# Side-chain replacements in a nanobody against a YgiT-type zinc finger protein

The target is a YgiT-type zinc finger protein from Thiohalocapsa, or possibly one domain of it.

Target sequence: MPPPALNCPNCATQRLEAVLVRYRHRLGGHALIVEDVPCLRCPECGEEYLDIATLKLIESAHTAFRDRDRNRDTTQTRRARFADLGLP

Starting nanobody, numbered sequentially like the target: QVQLVEYGGGSVQAGGYLRLSCVASGSISSIFAVGWYRQAPGKERELVASIFYFGLTNYADSVKGRFTISRDNAKNTVYLQMNSLKPEDTAVYYCAAVTLYGGLKTYWGQGTQVTVSS

All structures and binding effects here are computational predictions, with no experimental measurements behind them.

## Mutant 1: serine 50 to asparagine, phenylalanine 52 to isoleucine

In the binder's CDR2, Ser50 grazes target Leu6, and Phe52 lies against target Pro9 and Leu16. Predicted binding is severely impaired, so the starting design remains the baseline. The mutant has no reliable docked position to inspect. Losing a flat ring against proline may hurt, but either replacement could be responsible.

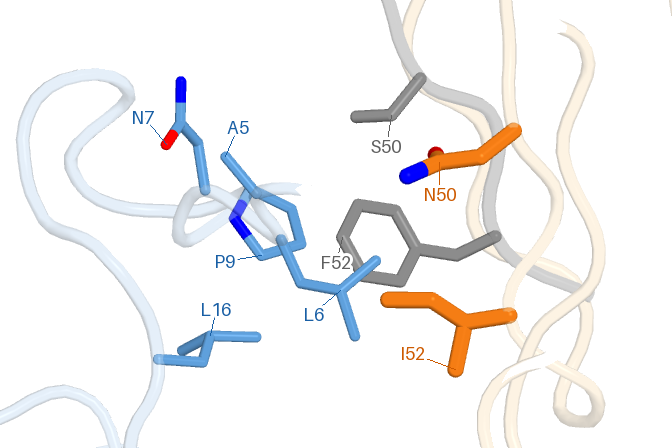
Serine 50 to asparagine and phenylalanine 52 to isoleucine near target Leu6, Pro9 and Leu16, with old side chains gray, new ones orange and target residues blue. These views use one predicted model apiece and draw its polar contacts as dashes; the description keeps to bonds found in a majority of the models.

## Mutant 2: phenylalanine 32 to methionine, leucine 104 to valine, threonine 106 to tryptophan

Phe32 in CDR1 touches target Leu6, Leu40, Tyr49, Leu50 and Asp51. In CDR3, Leu104 brushes target Ala18 and Thr106 brushes target Pro4. The computed outcome is a gain, and this becomes the baseline.

Met32 gives up both target Leu6 and Leu40, Val104 settles against target Ala18, and Trp106 covers target Pro4 and Leu6. The broad indole plausibly buries nonpolar surface that threonine cannot reach, though the credit is shared.

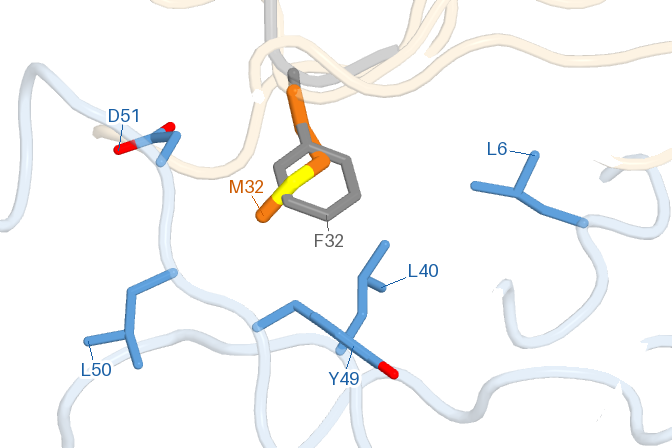
Phenylalanine 32 to methionine, with target Leu6, Leu40, Tyr49, Leu50 and Asp51.

## Mutant 3: phenylalanine 54 to isoleucine, valine 98 to phenylalanine

Phe54 in CDR2 rests on target Pro9 and Tyr49, while Val98 in CDR3 just reaches target Leu6. The pair greatly loosens the modelled grip and is dropped. Phe98 meets target Pro4 and Leu6, and binder Trp106 loses that leucine. Ile54 keeps only target Tyr49, and I suspect it is a poor stand-in for the ring.

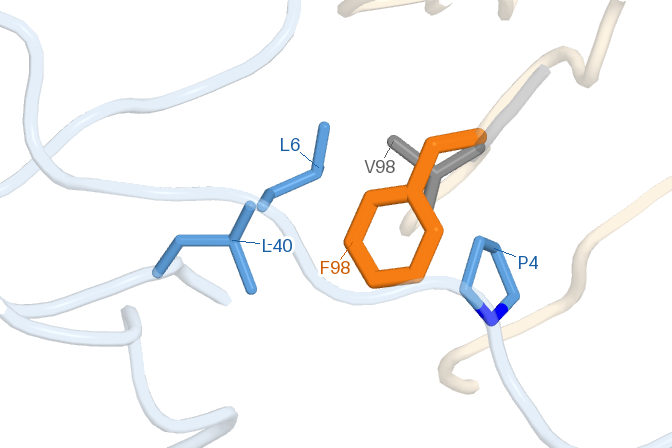
Valine 98 to phenylalanine, with target Pro4, Leu6 and Leu40.

## Mutant 4: asparagine 58 to tyrosine, tryptophan 106 to threonine

Asn58 in CDR2 touches target Asn7 and hydrogen-bonds to the backbone of target Cys8; Trp106 covers target Pro4 and Leu6. Swap both and the binder is predicted to be weaker than the baseline. Tyr58 bonds to target Asn7 and touches Ala12 but loses the Cys8 bond, while Thr106 keeps only target Pro4. Either loss could matter.

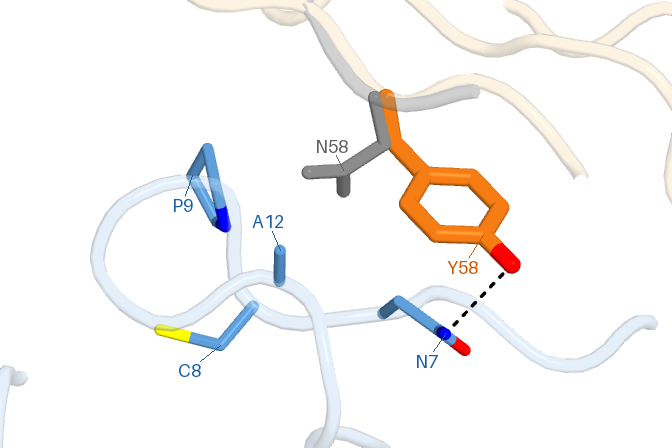
Asparagine 58 to tyrosine, with target Asn7, Cys8, Pro9 and Ala12.

## Mutant 5: methionine 32 to histidine, tyrosine 101 to leucine

Met32 touches target Tyr49, Leu50 and Asp51. Tyr101 in CDR3 lies against target Ala53, Leu57 and Phe82, all in helices, and its backbone bonds to target Asp51. This mutant is expected to bind more weakly than the baseline. His32 keeps the same partners, but Leu101 retains only target Phe82. Losing hold around target Ala53 is a likely cost, and histidine's polarity may add to it.

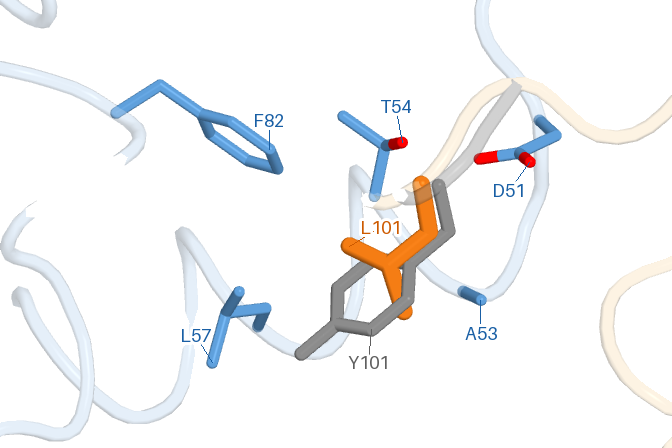
Tyrosine 101 to leucine, with target Asp51, Ala53, Leu57 and Phe82.

## Mutant 6: tyrosine 53 to serine, tryptophan 106 to threonine

Tyr53 in CDR2 bonds to the backbone of target Leu50 and touches Asp51 and Ile52; Trp106 covers target Pro4 and Leu6. The modelled complex is less tight than the baseline. Ser53 makes no lasting contact, Thr106 only skims target Pro4, and the backbones of binder Leu100 and Tyr101 release target Asp51. Both new side chains seem too short to engage.

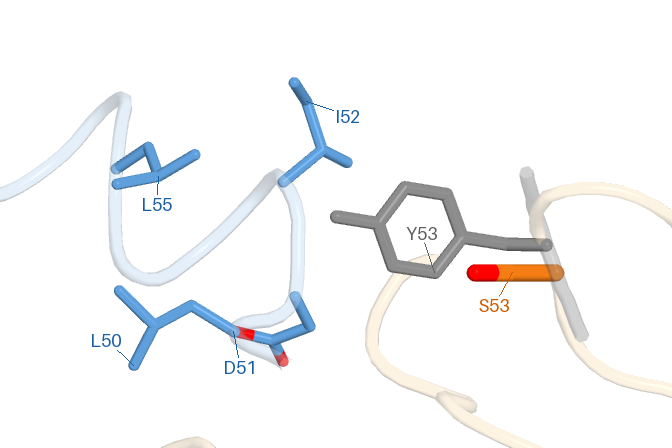
Tyrosine 53 to serine, with target Leu50, Asp51 and Ile52.

## Mutant 7: serine 30 to alanine, phenylalanine 54 to leucine

Ser30 in CDR1 lightly touches target Asp51 and Ala53, and Phe54 rests on target Pro9 and Tyr49. Predicted binding is impaired, and the baseline stands. Ala30 stays peripheral, whereas Leu54 loses steady contact and neighbouring Tyr53 loses its bond to target Leu50. That points toward the missing ring at binder position 54.

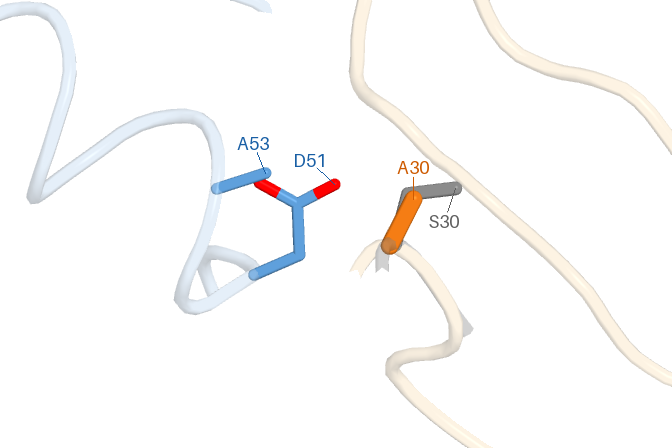
Serine 30 to alanine, with target Asp51 and Ala53.

## Mutant 8: tyrosine 53 to valine, asparagine 58 to glutamine

Binder Tyr53 and Asn58 bond to the target backbone at Leu50 and Cys8, respectively. The computed outcome is a large loss against the baseline, and the mutant cannot be placed convincingly. Valine has no side-chain hydrogen bond to offer, and glutamine's extra carbon may misplace the amide.

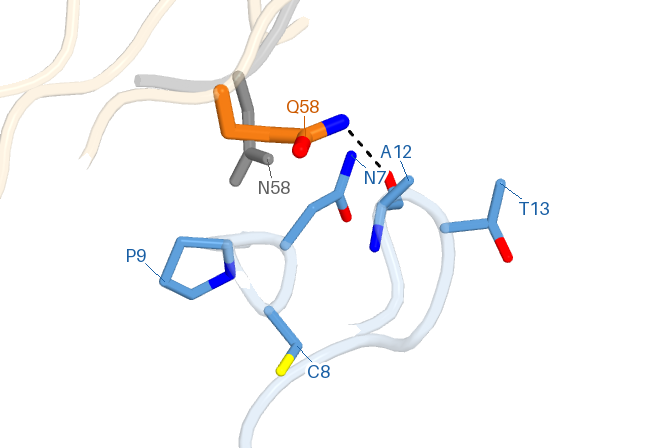
Asparagine 58 to glutamine, with target Asn7, Cys8, Pro9 and Ala12.

## Mutant 9: tyrosine 53 to valine, asparagine 58 to glycine

The same binder residues, bonded to target Leu50 and Cys8, are replaced. This pair greatly loosens the predicted grip and is discarded, again without a trustworthy complex. Neither new residue can hydrogen-bond through a side chain, which may explain it, but valine is never tested apart from a change at position 58.

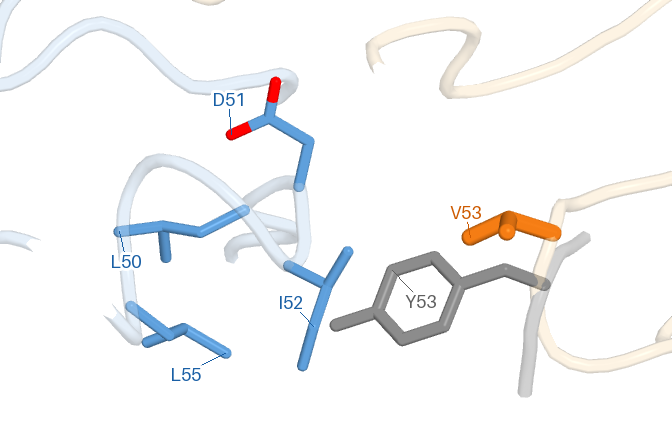
Tyrosine 53 to valine, with target Leu50, Asp51 and Ile52.

## Mutant 10: tyrosine 53 to aspartate, valine 98 to phenylalanine

Tyr53 engages target Leu50, Asp51 and Ile52, and Val98 grazes target Leu6. With both replaced, the nanobody is predicted to be a stronger binder and becomes the baseline.

Asp53 stays against target Asp51 and Ile52 and now bonds to the Ile52 backbone, so a short side chain can apparently serve if it finds a backbone partner. Phe98 spans target Leu6 and Leu40, and binder Met32 also reaches Leu40. Filling this hydrophobic patch may outweigh several lost contacts, including that between binder Phe54 and target Pro9. Phe98 also appears in mutant 3, so its value may depend on the accompanying replacement.

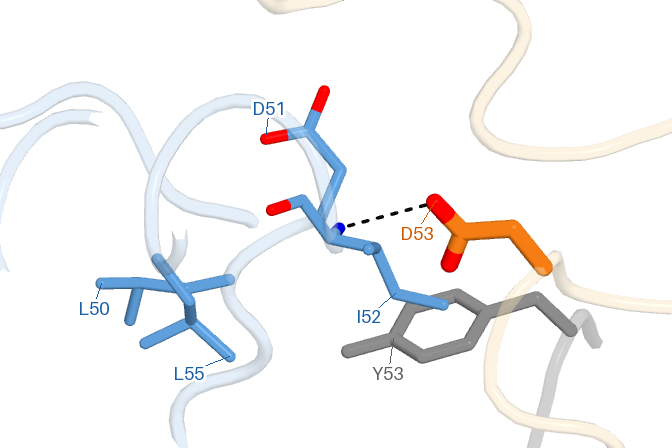
Tyrosine 53 to aspartate, with target Leu50, Asp51 and Ile52.

## Mutant 11: serine 30 to asparagine, tyrosine 101 to isoleucine

Ser30 brushes target Asp51. Tyr101 bonds to that residue through its backbone and touches target Ala53, Leu57 and Phe82. This mutant is expected to bind more strongly and takes over as the baseline.

Asn30 remains marginal. Ile101 gives up the bond and target Leu57 but sits against target Ala53, Thr54 and Phe82. Branching close to the backbone may fit the start of this helix better than leucine does, although Asn30 could contribute.

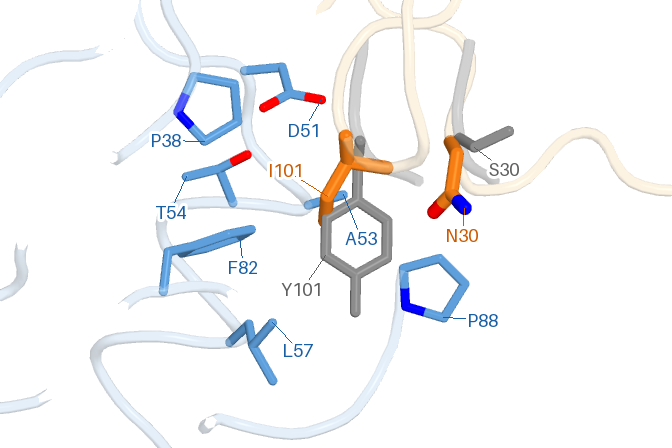
Tyrosine 101 to isoleucine and serine 30 to asparagine, with target Asp51, Ala53, Thr54, Leu57 and Phe82.

## Mutant 12: asparagine 58 to serine, isoleucine 101 to phenylalanine, tryptophan 106 to threonine

Asn58 now bonds to the target backbone at Cys8 and Ala12, Ile101 touches target Ala53, Thr54 and Phe82, and Trp106 covers target Pro4, Ala5 and Leu6. The modelled complex is far less tight than the baseline. Phe101 adds target Leu57, but Ser58 loses the bonds and Thr106 disengages. Weakening both holds on the target's N-terminal loop probably dominates.

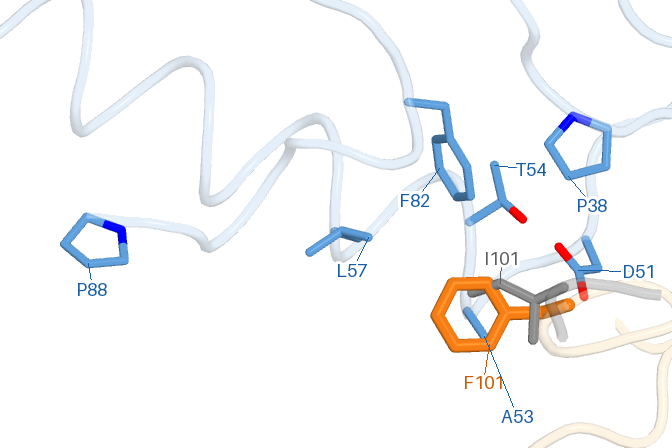
Isoleucine 101 to phenylalanine, with target Ala53, Thr54, Leu57 and Phe82.

## Mutant 13: phenylalanine 54 to isoleucine, isoleucine 101 to phenylalanine

Phe54 rests on target Tyr49, and Ile101 on target Ala53, Thr54 and Phe82. Predicted binding is impaired, and neither replacement is kept. Phe101 adds target Leu57 and a backbone bond to Asp51. However, Ile54 shifts to target Ile52, and binder Phe52 and Trp106 both lose target Leu6. The added contacts evidently do not compensate.

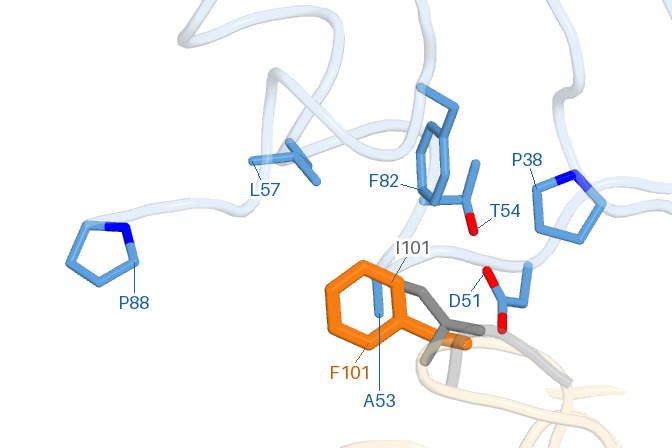
Isoleucine 101 to phenylalanine, with target Asp51, Ala53, Thr54, Leu57 and Phe82.

## Mutant 14: phenylalanine 52 to tyrosine, phenylalanine 54 to leucine

Phe52 touches target Leu6, Pro9 and Leu16, and Phe54 touches target Tyr49. The computed outcome is a loss against the baseline. Tyr52 gains a bond to the backbone of target Asn7 but loses Leu6, while Leu54 trades target Tyr49 for Ile52. The new bond seems insufficient to pay for the altered hydrophobic packing.

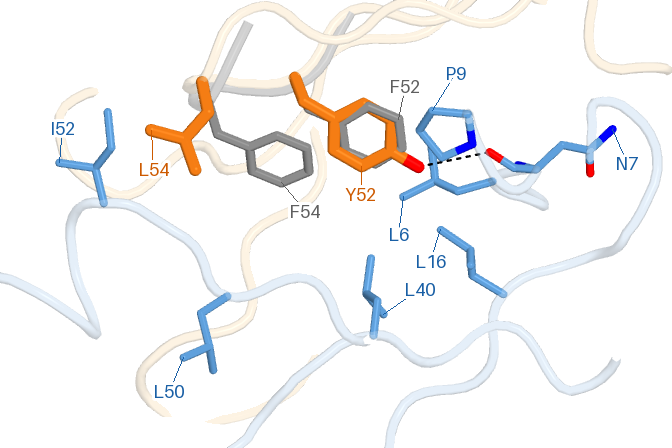
Phenylalanine 52 to tyrosine and phenylalanine 54 to leucine, with target Leu6, Asn7, Pro9, Leu16 and Ile52.

## Mutant 15: phenylalanine 54 to glutamate, phenylalanine 98 to tyrosine

Phe54 lies against target Tyr49, and Phe98 spans target Leu6 and Leu40. The pair sharply loosens the modelled grip and is dropped. Glu54 hardly reaches target Tyr49. Tyr98 bonds to the backbone of target Pro4 and leaves Leu40, while binder Phe52 and Trp106 lose target Leu6. Polar groups appear poorly suited to one or both sites.

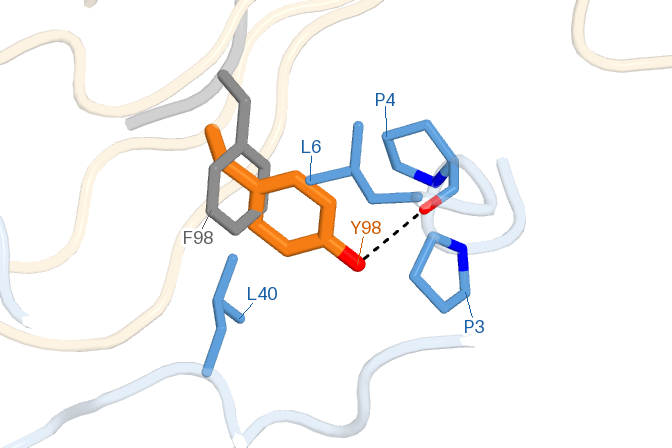
Phenylalanine 98 to tyrosine, with target Pro4, Leu6 and Leu40.

## Mutant 16: phenylalanine 54 to tyrosine, leucine 56 to valine

In CDR2, Phe54 contacts target Tyr49 and Leu56 contacts target Pro9. Swap both and the binder is predicted to be much weaker than the baseline. Val56 keeps its partner, but Tyr54 only skims the surface, and binder Phe52 loses target Leu6. An aromatic ring alone may not suffice, perhaps because the hydroxyl unseats it.

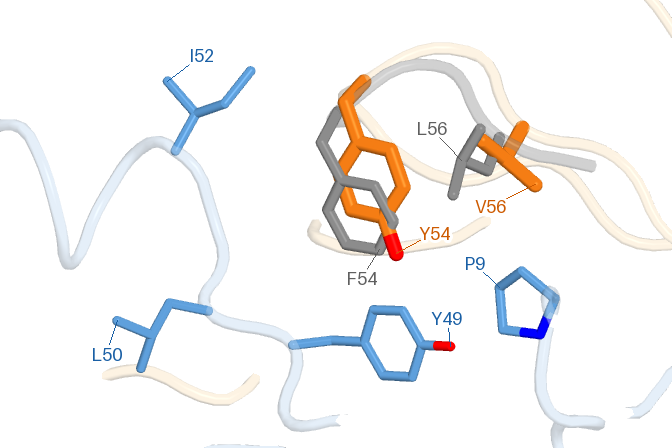
Phenylalanine 54 to tyrosine and leucine 56 to valine, with target Pro9, Tyr49, Leu50 and Ile52.

## Mutant 17: asparagine 58 to isoleucine, leucine 100 to phenylalanine, glycine 102 to threonine

Asn58 bonds to the target backbone at Cys8 and Ala12. In CDR3, Leu100 lies along target strand residues Pro38, Cys39 and Leu40, and Gly102 has no stable partner. This mutant is expected to bind far more weakly than the baseline. Phe100 keeps the same partners and Thr102 finds none, while Ile58 touches target Asn7 and Pro9 without hydrogen bonds. The lost amide is the clearest suspect, though replacing glycine could also strain CDR3.

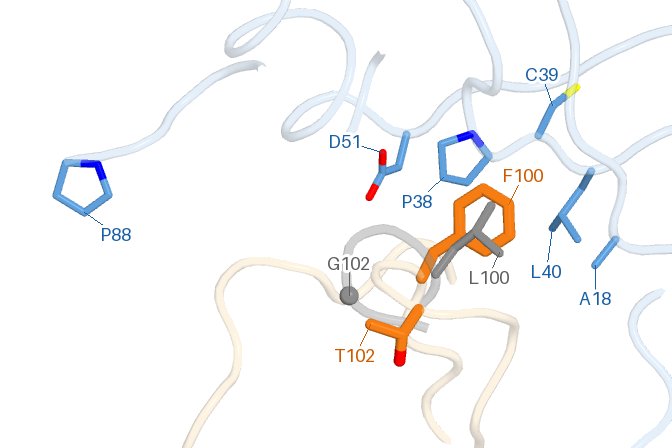
Leucine 100 to phenylalanine and glycine 102 to threonine, with target Pro38, Cys39 and Leu40.

## The final design

The best design is mutant 11, which also carries the replacements of mutants 2 and 10. It has a confidently modelled interface and is predicted to bind far better than the starting nanobody.

Final sequence: QVQLVEYGGGSVQAGGYLRLSCVASGSISNIMAVGWYRQAPGKERELVASIFDFGLTNYADSVKGRFTISRDNAKNTVYLQMNSLKPEDTAVYYCAAFTLIGGVKWYWGQGTQVTVSS

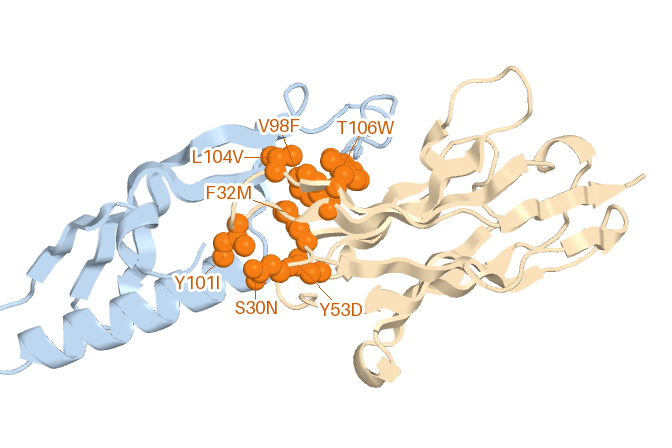
The final complex, with the target pale blue, the binder pale orange and side chains that differ from the start as orange spheres.

## What this target wants from a binder

Every mutant combines replacements, so these preferences are inferences. The predictions favor hydrophobic cover over the target's N-terminal loop and nearby strand. Binder Trp106, Phe98 and Phe52 converge on target Leu6, while Phe98, Met32 and Leu100 surround target Leu40. They also favor phenylalanine at binder position 54 against target Tyr49, and isoleucine at 101 against target Ala53, Thr54 and Phe82.

The favored polar side chains reach the target's backbone: Asn58 to Cys8 and Ala12, and Asp53 to Ile52, despite the like charge of target Asp51 nearby. Framework Tyr37 likewise bonds to target Ala5.

The predictions argue against replacing binder Phe52, Phe54 or Asn58, shrinking Trp106 to threonine, or putting serine or valine at position 53. Extra contacts or a new hydrogen bond are no guarantee of a predicted gain, especially when the packing around target Leu6 loosens.